# Reshaping a minibinder against HslV

Our target was HslV, a subunit of an ATP-dependent protease.

Target sequence: MIKLFKGTTILCVRQENSVAMAGDGQVTLGDQIIKAGARKVRRLYKGKVLAGFAGSTADAMTLLERFEARLEENSGDLMRAAVSLVKEWRLDRALRKLEALMLVADEEHTLLLSGAGDVLEPENNVAAIGSGAGFALAAARAFMESSDKKASDIARRAIEIAADICIYTDKEITVEVIGE

Starting minibinder, 93 residues: DALERKLRARLEEAREFASDPGIYFGQLFSIFQQAQRYLKTNPALAGVAEEVERDLRASAGDPVFEEKLKRLQQVVGADSPRARALAEIKESQ

The site on HslV had two parts: a helical stretch from M79 to L91, bearing the basic R80, K87 and R90, and a region of strands and loops where hydrophobic L112 and L120 lay among the acidic D118, E121 and E123.

Every structure and effect here came from comparing computed models, and none was measured. Each candidate was built on the best design so far, which we'll call the template.

## K6F + E13D + I23L

In binder helix 1, K6 and E13 only brushed the target's D77 and K87, while I23 in helix 2 rested against its K87, R90 and L91. The trio was a predicted gain for binding and became the template. F6 now covered target M79 and R80, D13 formed a salt bridge with K87, and L23 kept K87 and R90. The added packing and charge pairing plausibly outweighed contacts lost by binder R10 and Q27.

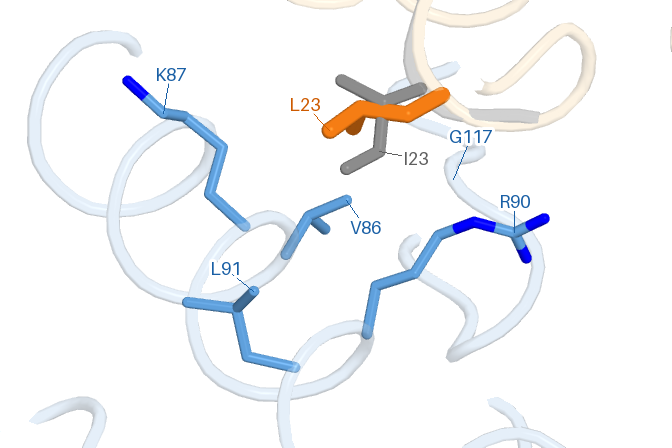
I23L is shown with the old side chain gray, the new one orange, and target residues including K87, R90 and L91 blue. The close-ups each come from a single predicted structure, whose polar contacts are dashed; some don't hold up in repeat predictions, and the text doesn't count them.

## L23I

Next, binder L23, against target K87 and R90, returned to isoleucine. The modelled interaction suffered, so leucine stayed. Isoleucine actually regained target L91, so lost contacts were no explanation; perhaps its branching near the backbone suited the helix less well.

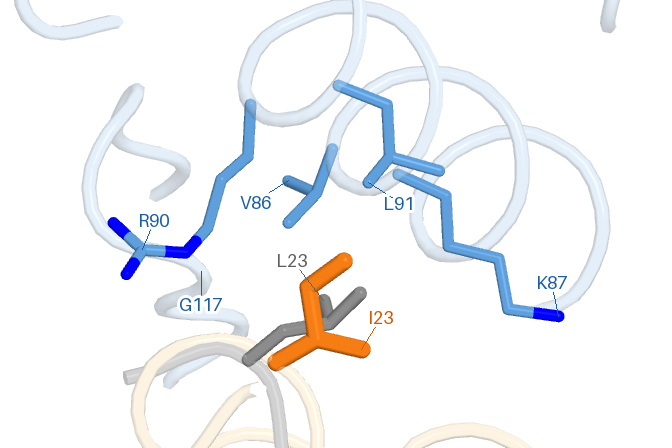
L23I is shown beside target K87, R90 and L91.

## F6L + D20H + K68R

Binder F6 lay on target M79 and R80, loop residue D20 paired with R90, and K68 in helix 4 bonded to D118 and the A116 backbone. The prediction: far worse. No reliable placement emerged, and no single substitution could be blamed.

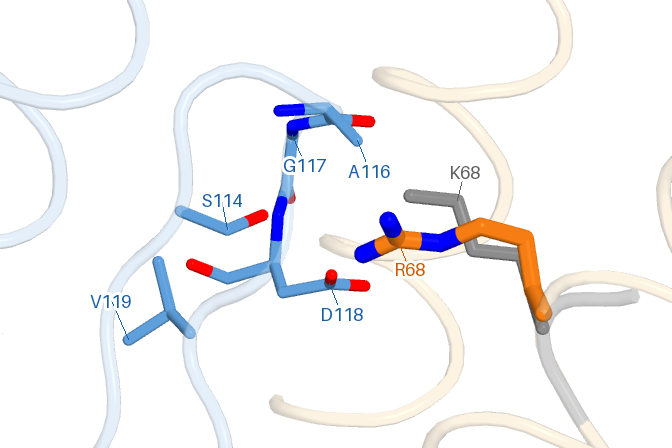
K68R is overlaid on the earlier pose, near target A116 and D118.

## R10D

R10, in binder helix 1, only grazed target M79 and V83. The variant's predicted affinity sank far below the template's. D10 gained a salt bridge to target R80, but packing on M79, K87 and V119 was lost elsewhere, suggesting that the new pair pulled the binder out of position.

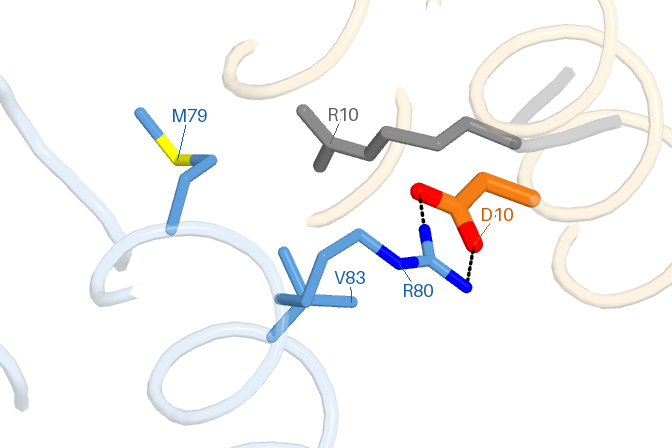
R10D is shown with target M79, R80 and V83.

## Q33M + Y38F + P81R

In binder helix 2, Q33 hydrogen-bonded to the target's E121 backbone and Y38 skimmed H109; P81 in helix 5 skimmed E123. Introduced into the template, these substitutions produced a large loss in predicted binding. The complex could not be placed with confidence, possibly in part because methionine cannot donate glutamine's hydrogen bond.

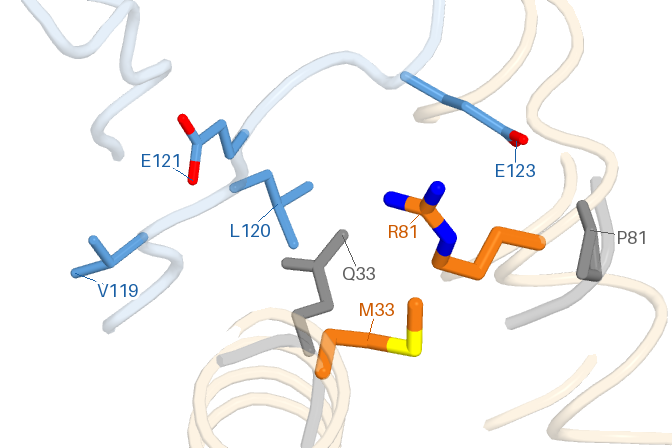
Q33M + P81R is shown near target E121 and E123.

## G26H

G26, in binder helix 2, lay just within reach of target G117. Histidine here was a large computed loss for binding. It left no dependable pose, and the likely reason was too little room for a ring.

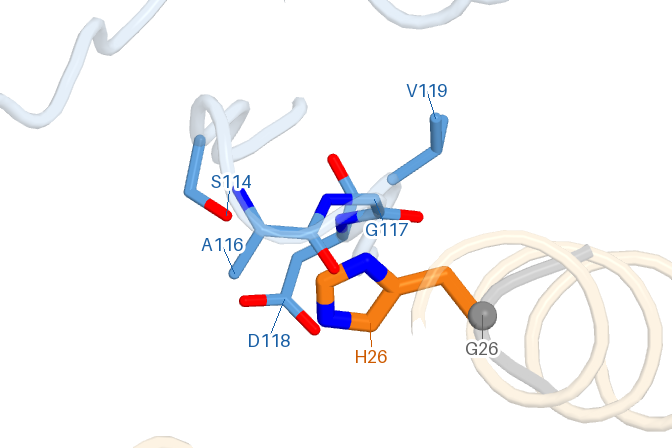
G26H is overlaid on the earlier pose, near target A116, G117 and D118.

## G22Q

G22, in the same binder helix, lightly touched target R90, A116 and G117. The predicted interaction benefited, and this candidate became the template. Glutamine leaned on target R90, apparently filling space that glycine had left empty.

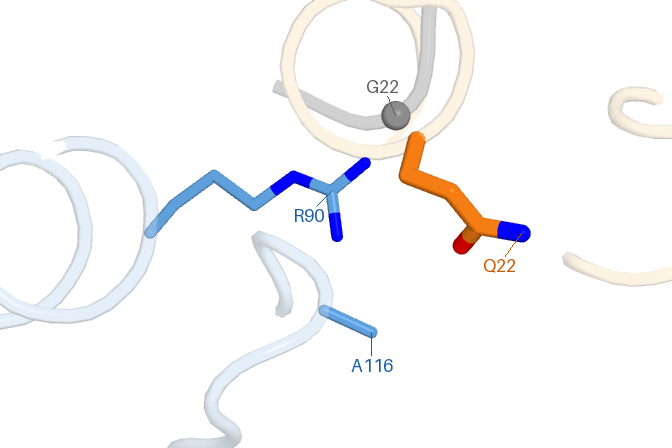
G22Q is shown with target R90 and A116.

## F6L + R10S + D13G

Along binder helix 1, F6 met target M79 and R80, R10 now met V83, and D13 paired with K87. The computed verdict: much worse. No trustworthy pose remained; shrinking all three side chains presumably stripped this helix of its grip.

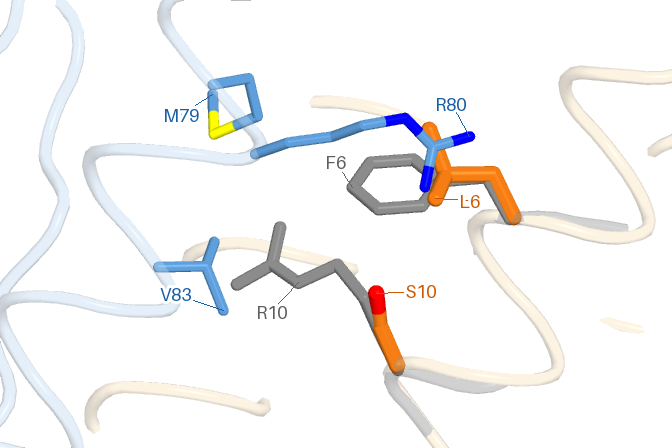
F6L + R10S is overlaid on the earlier pose, by target M79, R80 and V83.

## R37K + R71F + R82Q

These binder arginines, in helices 2, 4 and 5, formed salt bridges with target E121, D118 and E123 respectively, and R71 also touched L120. The variant's expected affinity rose above the template's, and it was carried forward. K37 kept its bridge, Q82 hydrogen-bonded to target E123, and F71 spread across L112, D118 and L120. A ring plausibly suited those leucines, though the three effects were not separated.

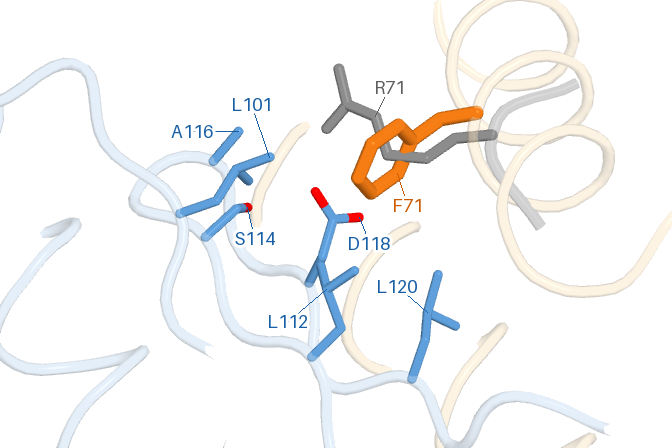
R71F is shown among target L112, D118 and L120.

## D20G

The binder's loop residue D20 held a salt bridge to target R90. Putting glycine there produced a large loss in modelled binding. G20 made no lasting contact, and binder F17 slipped off target K87 and L91, so the bridge may have steadied its neighbors too.

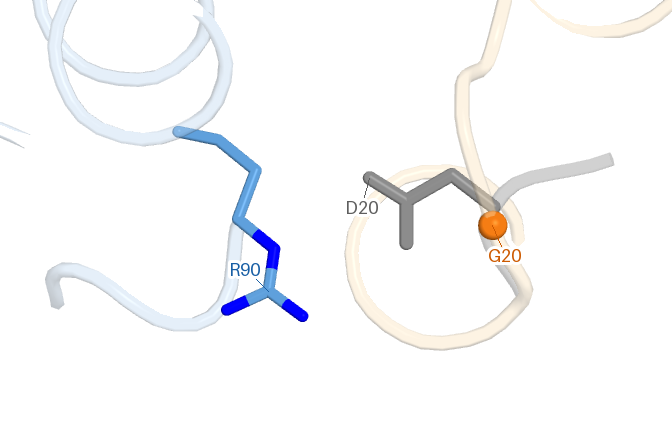
D20G is shown beside target R90.

## Q22N + L23I + V75I

Binder Q22 touched target R90, L23 now touched R90 and L91, and V75 in helix 4 touched L120 and P122. The combination was a large predicted loss. N22 scarcely reached target R90, I23 lost L91, and I75 traded P122 for L112. Looser packing around R90 may have contributed.

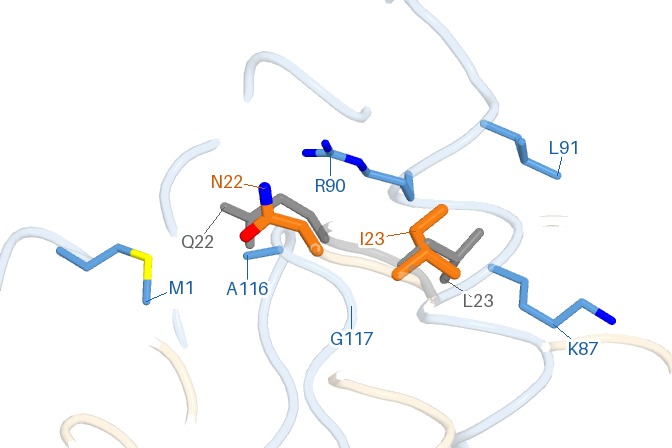
Q22N + L23I is shown near target K87, R90 and L91.

## F25I + Q33H + L72V

In binder helix 2, F25 had no persistent partner and Q33 bonded to the target's E121 backbone; L72 in helix 4 met L120. The modelled interaction was essentially unaffected, and the template stayed. I25 remained uninvolved, H33 bonded to target E121 and touched E123, and V72 kept L120, so the replacements seemingly did similar jobs.

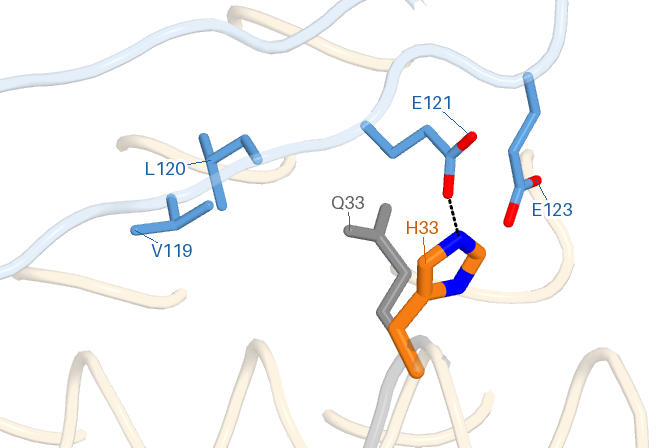
Q33H is shown by target E121 and E123.

## D20N

Here binder D20, the partner of target R90, became its neutral amide. The prediction: worse. N20 still hydrogen-bonded to R90, but the salt bridge was gone, suggesting that the charge itself mattered.

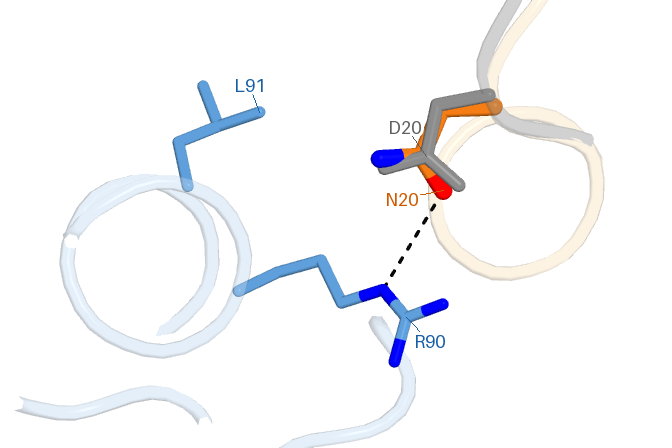
D20N is shown with target R90 and L91.

## L23Q

Binder L23 nestled against target R90 and L91. With glutamine, expected affinity fell below the template's. Q23 kept only R90, and binder Q22 lost its hold on that arginine. A polar amide was probably a poor partner for target L91.

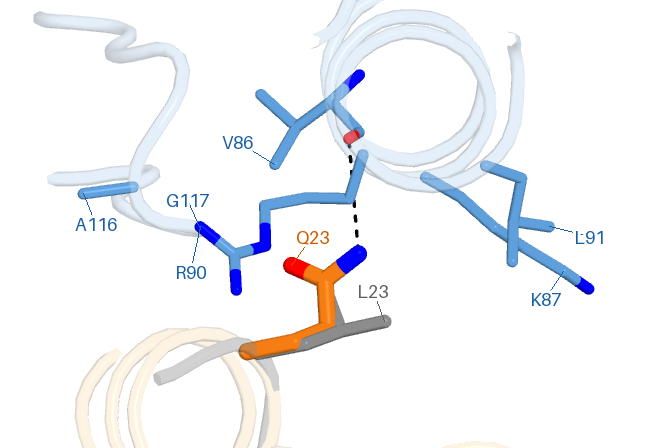
L23Q is shown near target K87, R90 and L91.

## Q27L + Q34A + S80T

In binder helix 2, Q27 bonded to the target's G117 backbone and Q34 rested on M79; loop residue S80 grazed E123. Together, the substitutions produced a loss in computed binding. T80 settled against target E123, but L27 lost the hydrogen bond and A34 lost M79, probably an unfavorable trade.

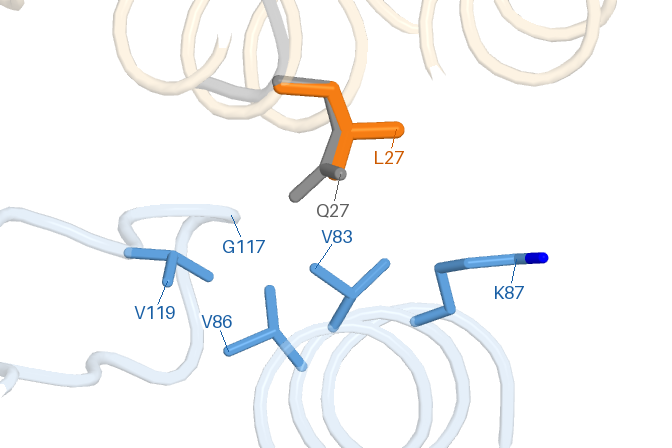
Q27L is shown with target V83, K87 and G117.

## D13E + L23I + Q82R

Binder D13 paired with target K87, L23 met R90 and L91, and Q82 bonded to E123. Restoring the starting residues was a predicted loss for binding. E13 and R82 both made salt bridges, while I23 lost target L91. Isoleucine was a plausible cause, having also fared worse alone.

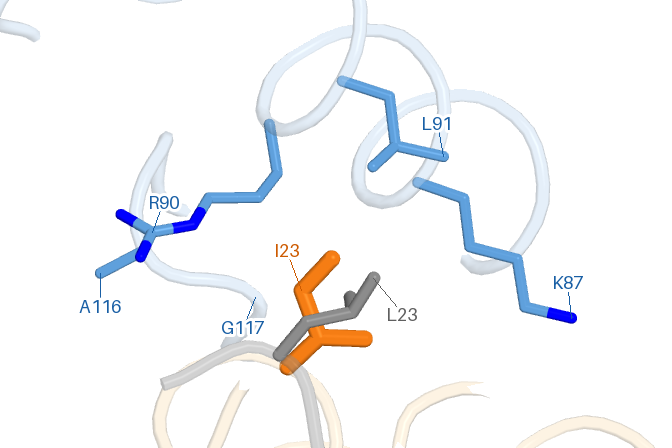
L23I is shown against target K87, R90 and L91.

## Q22E + L23V + F71R

Binder Q22 and L23 flanked target R90, with L23 also on L91, and F71 covered L112, D118 and L120. The predicted interaction suffered badly. E22 touched target R90 without forming a salt bridge, V23 lost L91, and R71 bridged to D118 but left both leucines. The new charge pair apparently could not replace the hydrophobic packing.

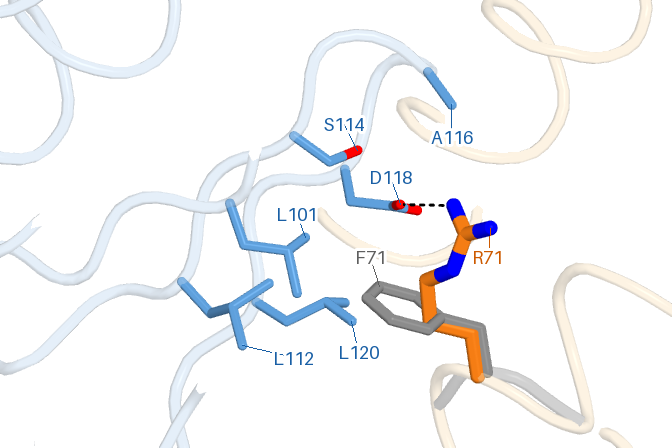
F71R is shown among target L112, D118 and L120.

## K6F + E13D + G22Q + I23L + R37K + R71F + R82Q

The best design carried these substitutions. Its interface was modelled with confidence, and its predicted binding was far better than at the start.

Final sequence: DALERFLRARLEDAREFASDPQLYFGQLFSIFQQAQKYLKTNPALAGVAEEVERDLRASAGDPVFEEKLKFLQQVVGADSPQARALAEIKESQ

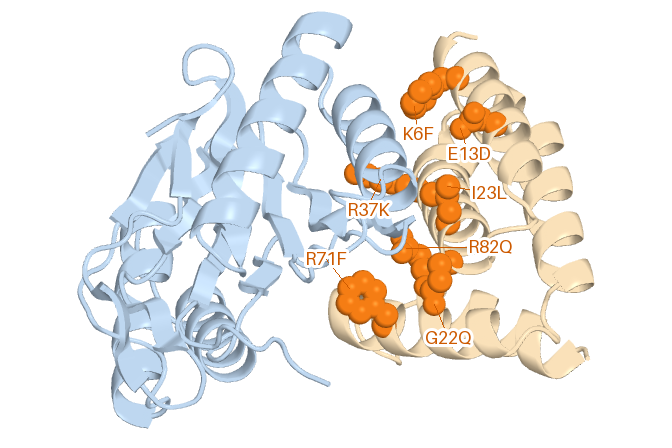
The final complex is shown with the target pale blue, the binder pale orange, and the changed side chains as orange spheres.

So what did HslV want? Along its helical stretch, the predictions favored acids at binder positions 13 and 20, facing target K87 and R90. Around them they favored packing: binder F6 on target M79 and R80, F17 on K87 and L91, Q22 on R90, and L23 on R90 and L91.

Across the strands and loops, the preferred design offered hydrogen bonds to the target backbone from binder Q27, S30 and Q33, and lysines at 37 and 68 for target E121 and D118. Hydrophobic binder residues F71, L72 and V75 gathered around target L120.

Single substitutions gave the clearest warnings. On the binder, the predictions disfavored removing the charge at 20, isoleucine or glutamine at 23, histidine's bulk at 26, and aspartate at 10, where a new salt bridge came at the cost of existing packing.